# Side-chain changes in a minibinder for a DUF3237 protein

The target was a DUF3237 domain-containing protein from Sphingomonadales.

Target sequence: MMMMDFSTQDMPSPDLEEAFRVTLVFGATADVGRLATGGARTVRPVTGGRIDGARLRGMIVSGSETSLTRLDGVTTAELSYLIQTEDGAIVRMTGMGVTSDCRRADDQSFDGMRMTIMFEVDEQSSHAWLATRAFIAERPRDSDTSIIMQIV

Starting minibinder: HSFFQRHFRRLLRAARRYVRRFEQRGEASEPPSSSQQRFIDIALDILQMFIDIAFDFDDFDDFDDLRDIADALRELRNQ

Co-folded model of the target and the binder:
């Protein structure tokens, strides 16, 4: 049997490719307040928006961002959005985000939220490729727009 | 919590792939490109958040090297 040494095959290091831009319309912010379990809770409902990319365009139907700000000033967030695509499919977009105050940031060139992103969609949909790819995102402070990038 | 675990599994796999290829190829002589640097920075912020909350994932083998991967990425960022 001929032995092939796959260790010599050049597989490129991971890189980033822009996939989508998501623009959100937020409803009224709800301040839950300081929790007995720690941190300050804030919820921002999402009442509209868009997702735009080369392979998918759609509207944000509904969603929320549920944030917790720790005593050290780091904010984490859970993101959940419902998307209706132009061709009528329903796609669920979820994420986990982190941001910090400017005094703690390890990368001082960026100020905003950084996120993991996942998509759920019917397995027979033309959009099913979303569910098998890895995505991360950035949303600058004071922006309503997130840049979603595929890790390739 | 399966929601959190699914999100971090994919990112950790990508970060693991990056670190492994760097170690296998002996690429210490070439710095990351600007897009690779962006990946490292974003991944570190997110993985550090996951490390801070990882006590809830005590039966999940996919995360046993999380701190080691974050440390390796941090070393690469400082080059």
């Amino acid at each position: 049997m001929m032995m092939m040494d796959f260790s010599t095959q050049d597989m490129p290091s991971p890189d980033l490719e822009e996939a989508f831009r998501v623009t959100l319309v937020f409803g009224a912010t709800a301040d839950v307040g300081r929790l007995a379990t720690g941190g300050a809770r804030t919820v921002r409902p999402v009442t509209g928006g868009r997702i735009d990319g080369a392979r998918l365009r759609g509207m944000i139907v509904s969603g929320s961002e549920t944030s917790l700000t720790r005593l050290d000033g780091v904010t984490t967030a859970e993101l959940s959005y419902l998307i209706q695509t132009e061709d009528g499919a329903i796609v669920r977009m979820t994420g986990m985000g982190v941001t910090s105050d400017c005094r703690r940031a390890d990368d001082q060139s960026f100020d905003g939220m950084r996120m993991t992103i996942m998509f759920e969609v019917d397995e027979q949909s033309s959009h099913a490729w979303l569910a098998t790819r890895a995505f991360i995102a950035e949303r600058p402070r004071d922006s309503d727009t997130s840049i979603i990038m595929q890790i390739v | 919590h399966s929601f959190f675990q699914r999100h971090f599994r994919r990112l950790l796999r990508a970060a693991r792939r990056y670190v492994r290829r760097f170690e296998q190829r002996g690429e210490a002589s070439e710095p990351p490109s600007s897009s690779q640097q962006r990946f490292i920075d974003i991944a570190l912020d997110i993985l550090q958040m996951f490390i801070d909350i990882a006590f809830d994932f005590d039966d999940f083998d996919d995360f046993d090297d999380l701190r080691d991967i974050a440390d390796a990425l941090r070393e690469l960022r400082n080059q």

All structures and binding effects described here were computed, not measured.

## Trial 1

H7M, A14L and Y18W changed the binder's first helix, and I46L its second. His7 had hydrogen-bonded to target Thr94 and Thr116, while Ala14 touched target Ile151, Tyr18 target Ser13 and Pro14, and Ile46 target Arg114 to Thr116.

The set was predicted to improve binding and became the incumbent. Met7 gave up the hydrogen bonds but still lay across target Met96 and Met118. Leu14 additionally reached target Ala134, Trp18 covered target Pro14 and Ile151, and Leu46 kept target Met115 and Thr116. More nonpolar coverage may have helped, though no single change could be credited.

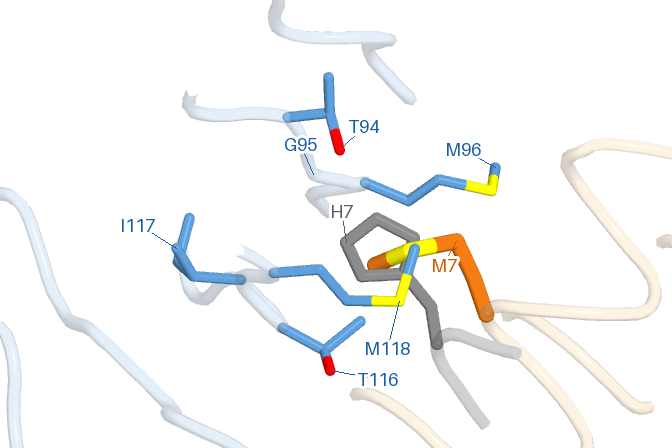
H7M beside target Thr94, Met96, Thr116 and Met118, with the old side chain gray, the new one orange and target residues blue. Only one of the repeated predictions is pictured each time, with dashes for its possible hydrogen bonds; the text counts only contacts that most of the models share.

## Trial 2

E23R reversed the charge of a first-helix residue that had no stable target contact.

Computed binding went down, and the incumbent stayed. Arg23 did not engage the target either, although binder Leu14 and Trp18 lost touch with target Ala134 and Ile151, respectively. Any effect was probably indirect.

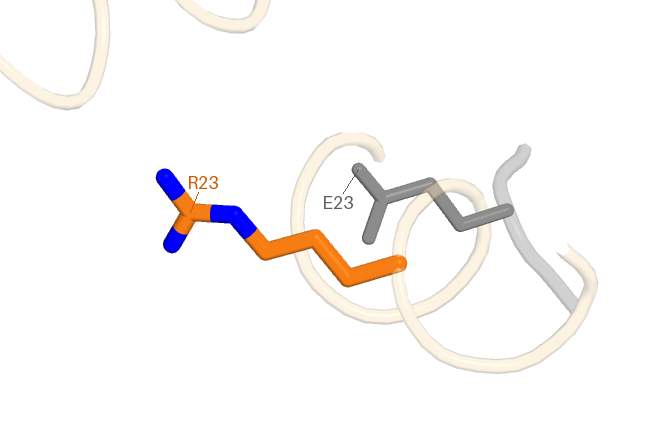
E23R, with the old binder laid onto the new pose and no target residue near enough to draw.

## Trial 3

F3Y and L11S in the first helix accompanied F39W and M49T in the second. Phe3 had rested on target Thr94 to Met96, and Leu11 had grazed target Thr116. Phe39 had met target Leu16, Ile136 and Ile151, and Met49 target Thr76 and Met96 to Val98.

The calculation strongly disfavored this variant. Tyr3 touched only target Glu78, Thr49 kept only target Val98, and Trp39 exchanged target Ile136 for Pro14. Ser11 hydrogen-bonded to target Thr116, but the lost packing around target Met96 plausibly mattered more.

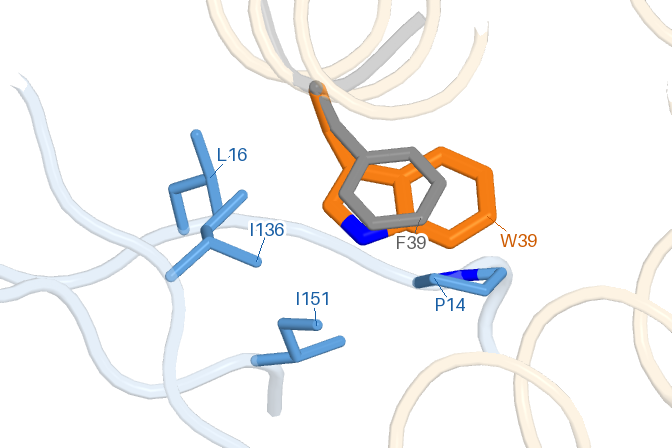
F39W with target Pro14, Leu16, Ile136 and Ile151.

## Trial 4

F4Y and R10H in the first helix were combined with D41E and L46V in the second. Phe4 had touched target Met96, and Arg10 target Met118 and the Ala131 backbone. Asp41 had brushed target Arg114, while Leu46 sat against target Met115 and Thr116.

The variant was much less likely to bind, by the model. Tyr4 gained a hydrogen bond to target Glu78, His10 lost the backbone bond, and Glu41 remained peripheral. Val46 kept its neighbors, though its shorter side chain may have filled the site less well. The contacts gave no clear cause.

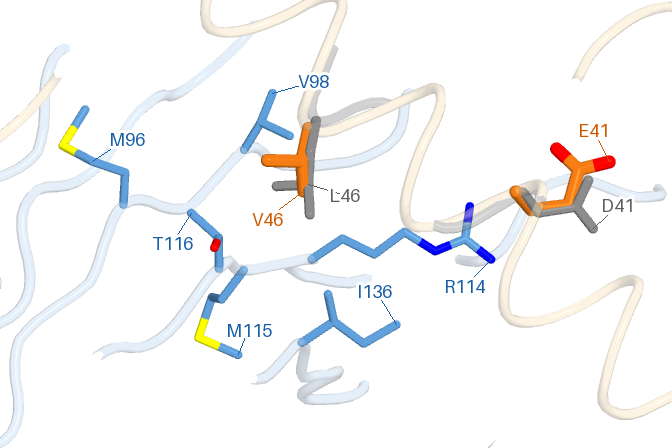
L46V and D41E near target Arg114, Met115 and Thr116.

## Trial 5

R21A in the first helix came with F39W, D41E and F50Y in the second. Arg21 had lain on target Pro14 and hydrogen-bonded to the target's Val152 backbone. Phe39 had contacted target Leu16, Ile136 and Ile151, Asp41 had skimmed target Arg114, and Phe50 had met target Met96 and Thr116.

Computed binding fell sharply. Ala21 lost the hydrogen bond, Trp39 lost target Ile136, Tyr50 made no lasting contact, and Glu41 stayed marginal. Any of these losses could have contributed.

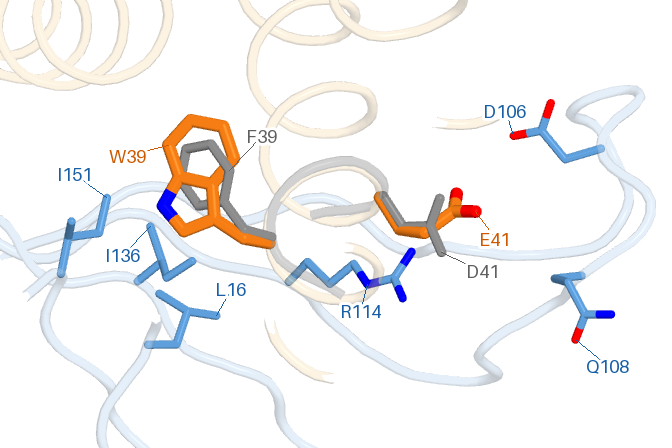
F39W and D41E with target Leu16, Arg114, Ile136 and Ile151.

## Trial 6

R25Q changed a residue in the loop after the binder's first helix, where arginine had rested against target Ser13.

It was predicted to impair binding. Gln25 only grazed target Met11 and Ser13, and binder Met7 lost target Met96. The shorter side chain may have supported this edge of the interface less well in this design.

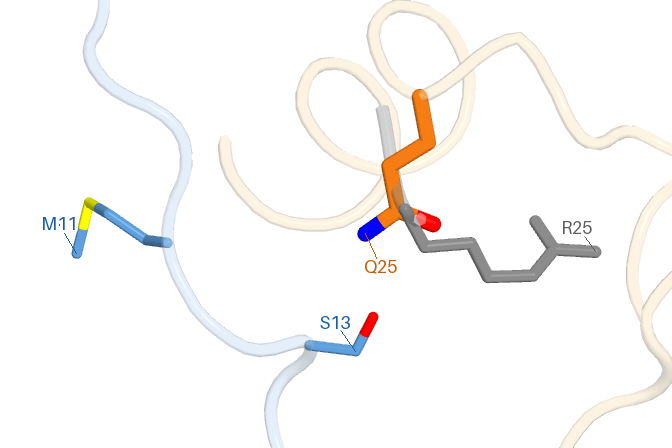
R25Q near target Met11 and Ser13, with the old binder laid onto the new pose.

## Trial 7

L11M and R21K altered the first helix, and L46F and I53V the second. Leu11 and Ile53 had made glancing contact with target Thr116 and Met96, respectively. Arg21 had engaged target Pro14 and Val152, and Leu46 target Met115 and Thr116.

Together they were predicted to diminish binding greatly. Met11 remained marginal, Lys21 and Val53 had no stable contacts, and Phe46 spread to target Val98 and Arg114. Lysine kept the charge but not arginine's backbone bond, and the ring at 46 may have crowded the interface.

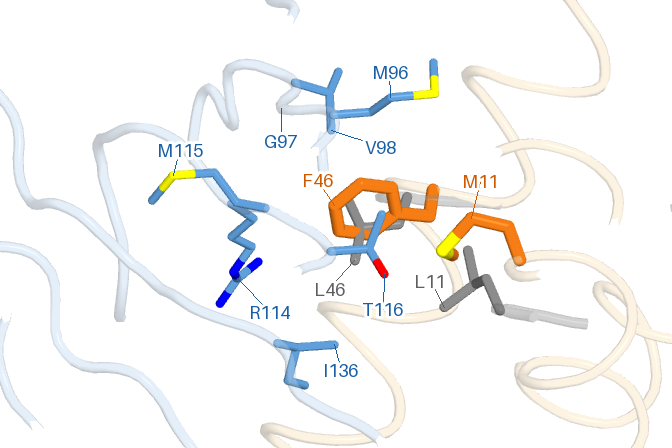
L46F and L11M with target Val98, Arg114, Met115 and Thr116.

## Trial 8

F4Q in the first helix and F39L in the second joined the loop changes P32L and D58G. Phe4 had touched target Met96, and Phe39 target Leu16, Ile136 and Ile151. Pro32 and Asp58 had not engaged the target.

The calculation favored this design, which became the incumbent. Gln4 kept target Met96 and added a hydrogen bond to target Glu78. Leu39 settled against target Pro14, Leu16 and Ile151, while the changed loop residues stayed clear. Binder Arg21 also bonded to the target's Pro12 backbone. The added bonds or leucine's smaller bulk may have helped, but neither was isolated.

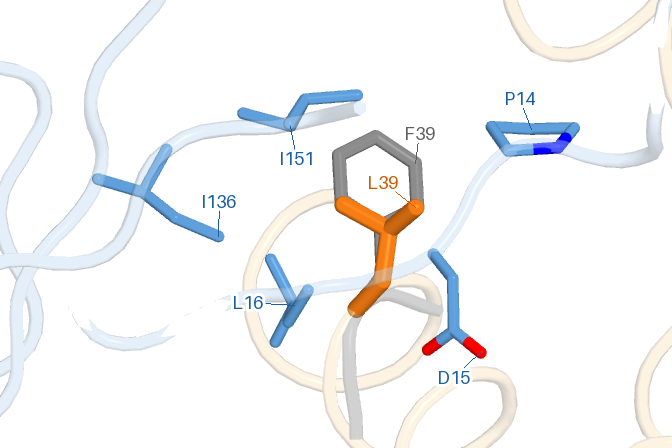
F39L with target Pro14, Leu16, Ile136 and Ile151.

## Trial 9

Q4Y, M7Q and L11F in the first helix were paired with D52P in the second. Gln4 had bonded to target Glu78, and Met7 had covered target Gly95, Met96, Thr116 and Met118. Leu11 had brushed target Thr116, and Asp52 had formed a salt bridge with target Arg70.

Computed binding was essentially unchanged, so the incumbent stayed. Gln7 retained only target Met96, and Pro52 lost the salt bridge. Tyr4 preserved the hydrogen bond while leaning on target Glu78, and Phe11 pressed against target Thr116. The rings may have offset the losses.

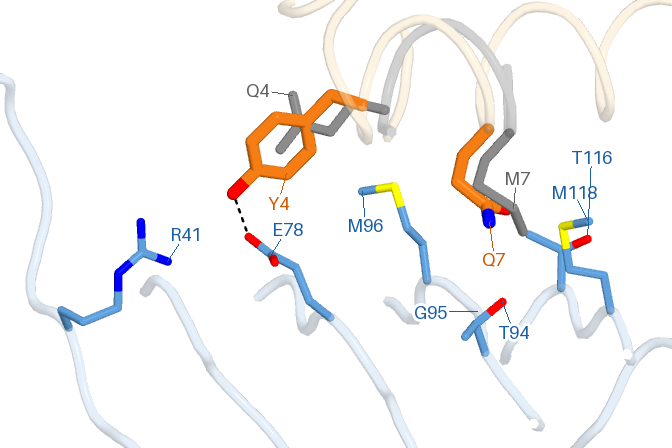
M7Q and Q4Y with target Glu78, Met96, Thr116 and Met118.

## Trial 10

L11A shortened a first-helix side chain that had only skimmed target Thr116.

The variant was about as likely to bind, by the model, and was not carried forward. Ala11 made no stable contact, while binder Phe50 picked up target Thr116. The leucine apparently contributed little.

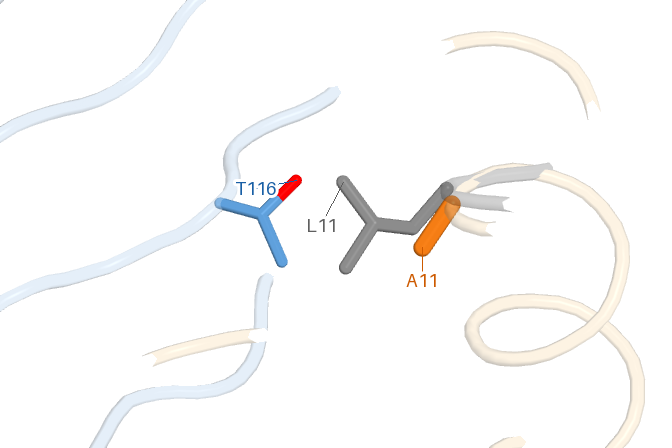
L11A beside target Thr116.

## Trial 11

R21P in the first helix was tried with R38K, L39V and F50Y in the second. Arg21 had bonded to the backbone of target Pro12 and Val152. Arg38 had paired with target Glu138 while lying on target Leu16 and Met149. Leu39 had touched target Pro14, Leu16 and Ile151, and Phe50 target Met96.

Computed binding dropped steeply. Pro21 lost the hydrogen bonds, Lys38 kept only the salt bridge, Val39 reached only target Leu16, and Tyr50 disengaged. The thinner packing was a likely cause, and proline may also have distorted the helix.

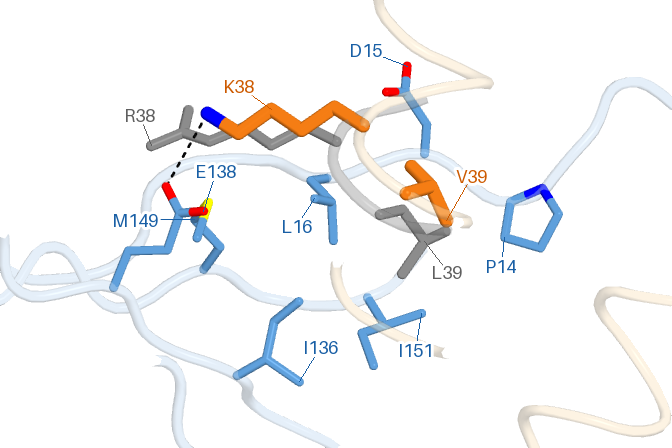
L39V and R38K with target Leu16, Glu138, Met149 and Ile151.

## Trial 12

F3V in the first helix accompanied I42E, D45E and L46D in the second. Phe3 had covered target Glu78 and Thr94 to Met96, and Ile42 target Arg114, Ile136 and Glu138. Asp45 had paired with target Arg114, and Leu46 had met target Met115 and Thr116.

The variant was far less likely to bind, by the model, and could not be placed reliably on the target. Burying carboxylates at 42 and 46 was probably costly, especially with target Glu138 nearby.

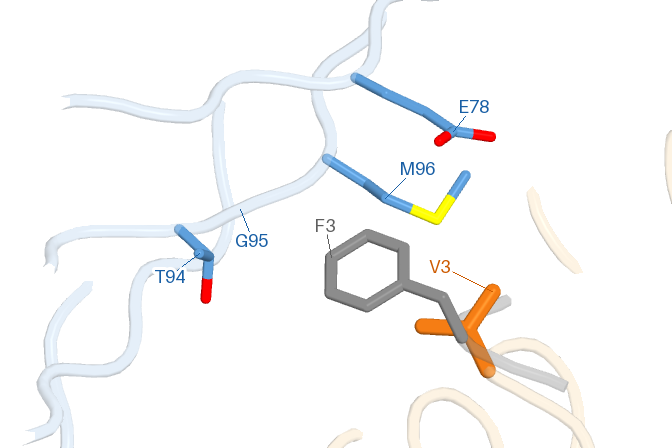
F3V with target Glu78, Thr94, Gly95 and Met96, the variant laid onto the earlier design's pose.

## Trial 13

L46F alone replaced the second-helix leucine that sat against target Met115 and Thr116.

It was predicted to impair binding severely. Phe46 extended to target Met96, Gly97, Val98 and Arg114, while binder Phe3 lost target Glu78 and Met96. The ring was probably too bulky for this strand surface and disturbed neighboring packing. Touching more of the target did not mean fitting it better.

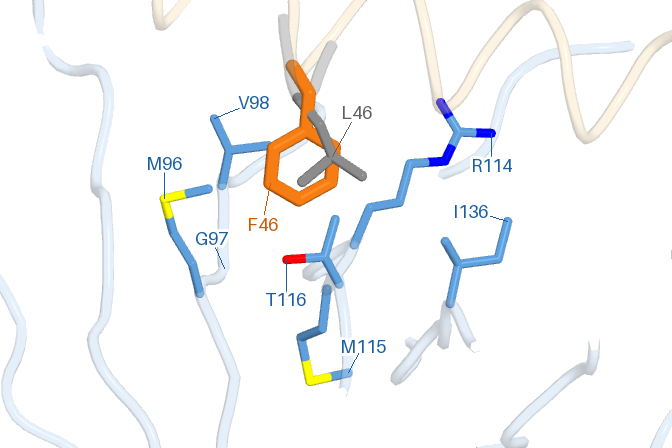
L46F with target Met96, Val98, Arg114, Met115 and Thr116.

## Trial 14

Q4Y in the first helix, L39F and D52P in the second, and Q79R at the C-terminus were tested together. Gln4 had bonded to target Glu78, Leu39 had touched target Pro14, Leu16 and Ile151, and Asp52 had paired with target Arg70. Gln79 had made no stable contact.

The calculation disfavored the set. Tyr4 kept the hydrogen bond, Phe39 added target Ile136, Pro52 lost the salt bridge, and Arg79 stayed clear. Because Q4Y and D52P had appeared in a neutral combination, the bulkier residue at 39 was a plausible but unproven cause.

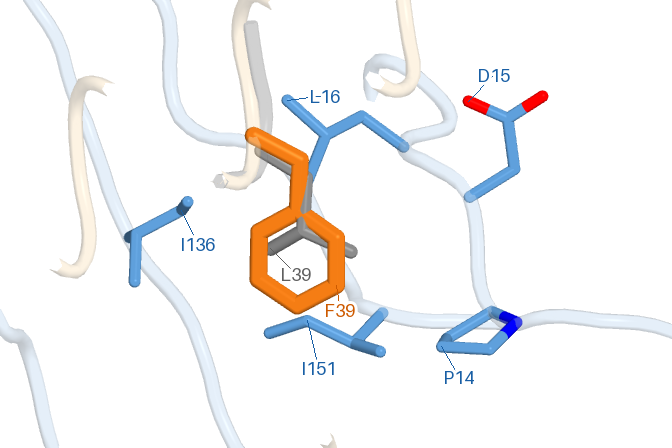
L39F with target Pro14, Leu16, Ile136 and Ile151.

## Trial 15

The loop change R25Y came with L39W, M49Q and F50I in the second helix. Arg25 had grazed target Ser13, and Leu39 had met target Pro14, Leu16 and Ile151. Met49 had spanned target Thr76 and Met96 to Val98, and Phe50 had touched target Met96.

The changes were predicted to diminish binding substantially. Tyr25 bonded to the target's Met11 backbone, but Trp39 lost target Pro14, Gln49 lost target Met96 and Gly97, and Ile50 disengaged. Uncovering the hydrophobic patch around target Met96 may again have been costly.

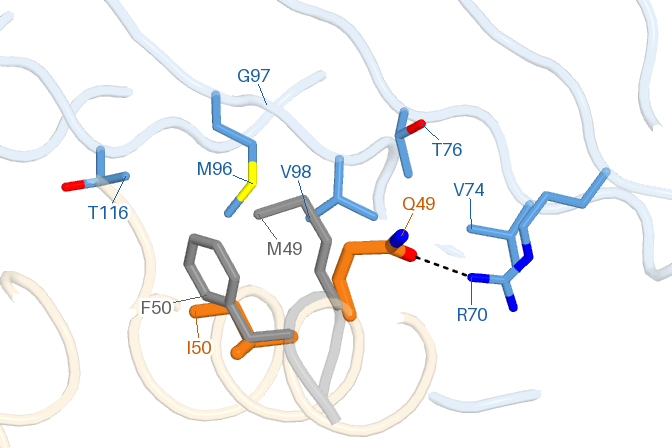
M49Q and F50I with target Thr76, Met96, Gly97 and Val98.

## Trial 16

I42V trimmed a second-helix residue lying against target Arg114, Ile136 and Glu138.

Computed binding held roughly level, and the incumbent was retained. Val42 kept the same partners, suggesting that a slightly smaller branched, nonpolar side chain sufficed.

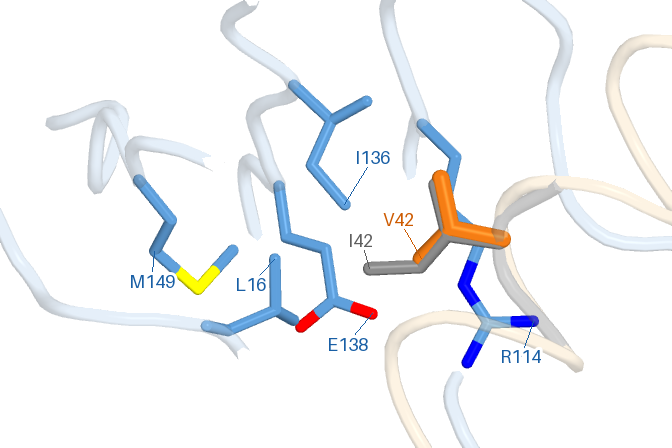
I42V with target Arg114, Ile136 and Glu138.

## Trial 17

F8M replaced a first-helix residue with no lasting target contact.

The change was predicted to boost binding and was carried into the incumbent. Met8 also stayed off the target, but binder Asp45 gained a salt bridge to target Arg104, and binder Phe50 reached target Thr116. Repacking within the binder may have been responsible, though the contacts did not establish this.

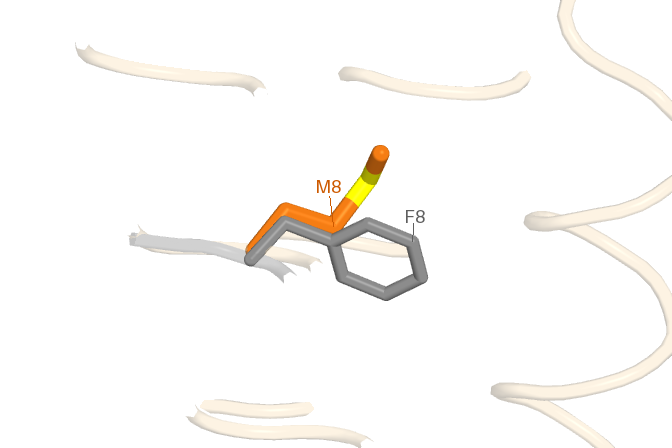
F8M, with no target residue close enough to draw.

## Trial 18

F22A in the first helix joined L46E, M49E and I53H in the second. Phe22 had rested on target Ser13 and Pro14, and Leu46 on target Met115 and Thr116. Met49 had covered target Thr76 and Met96 to Val98, and Ile53 had brushed target Met96.

The calculation heavily disfavored the variant and gave no trustworthy binding arrangement. Charges at 46 and 49 probably suited the largely nonpolar surface poorly, although the other changes could have contributed.

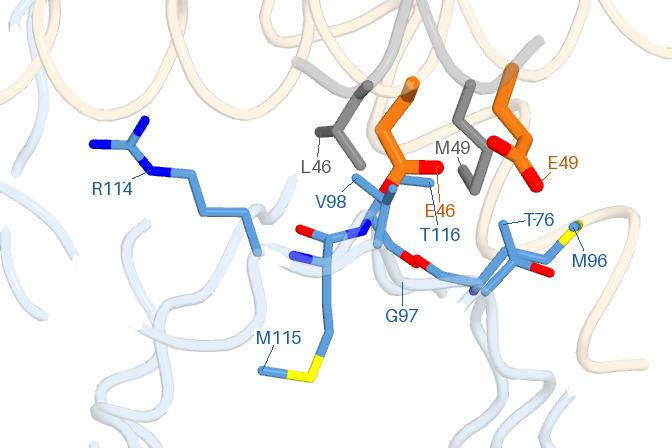
L46E and M49E with target Met96, Val98, Met115 and Thr116, the variant laid onto the earlier design's pose.

## Trial 19

R20E in the first helix and R25Q in the following loop were combined with Q48G and D52L in the second helix. Arg20 had no stable contact, Arg25 had touched target Ser13, Gln48 had skimmed target Arg104, and Asp52 had paired with target Arg70.

Computed binding scarcely moved, and the incumbent stood. Glu20 and Gly48 stayed clear, and Gln25 only grazed target Ser13. Leu52 lay against target Arg70 and Val74, while binder Asp56 took over the salt bridge. Such compensation may have masked the predicted cost of R25Q, or that cost may have depended on the surrounding design.

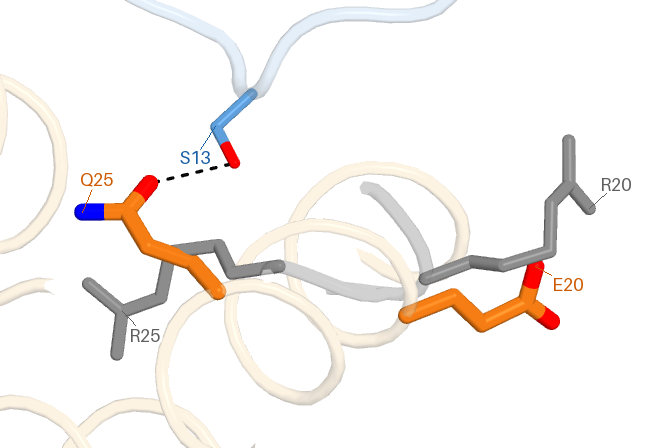
R25Q and R20E, with target Ser13.

## The resulting design

The best design came from trial 17. It carried H7M, A14L, Y18W and I46L from trial 1, F4Q, P32L, F39L and D58G from trial 8, and F8M. It was far more likely to bind than the starting design, by the model, and its interface was predicted with confidence.

Final minibinder: HSFQQRMMRRLLRLARRWVRRFEQRGEASEPLSSSQQRLIDIALDLLQMFIDIAFDFGDFDDFDDLRDIADALRELRNQ

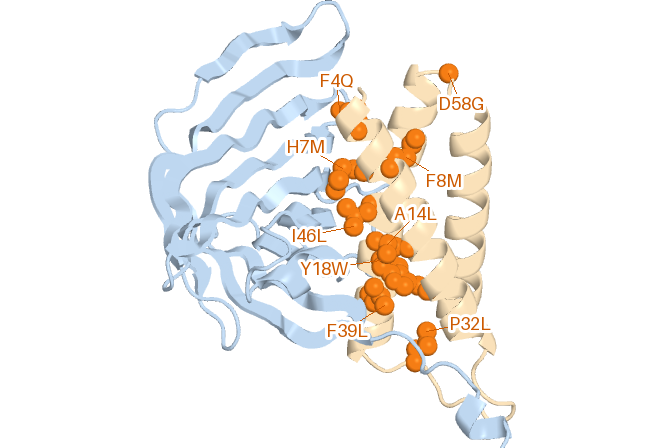
The whole final complex, with the target pale blue, the binder pale orange and side chains that differ from the start as orange spheres.

## What the predictions favored against this target

The predictions favored well-fitted nonpolar side chains over the target's strands. Binder Phe3, Met7, Met49 and Phe50 surrounded target Met96, with Leu46 alongside on target Met115 and Thr116. Binder Leu39, Trp18 and Phe22 covered the region around target Pro14, Leu16 and Ile151. Medium-sized aliphatic residues suited binder positions 39, 42 and 46, with either isoleucine or valine accepted at 42.

Polar contacts bordered this core. Binder Arg21 bonded to the target backbone, Gln4 bonded to target Glu78, Arg38 paired with target Glu138, and Asp45 paired with target Arg104 and Arg114. Binder positions 11 and 52 appeared more tolerant.

The clearest change to avoid was phenylalanine at binder position 46. The calculation also disfavored designs with acidic residues at 42, 46 or 49, tryptophan or valine at 39, or replacements for Phe3, Arg21, Met49 or Phe50, although these were only tested in combinations.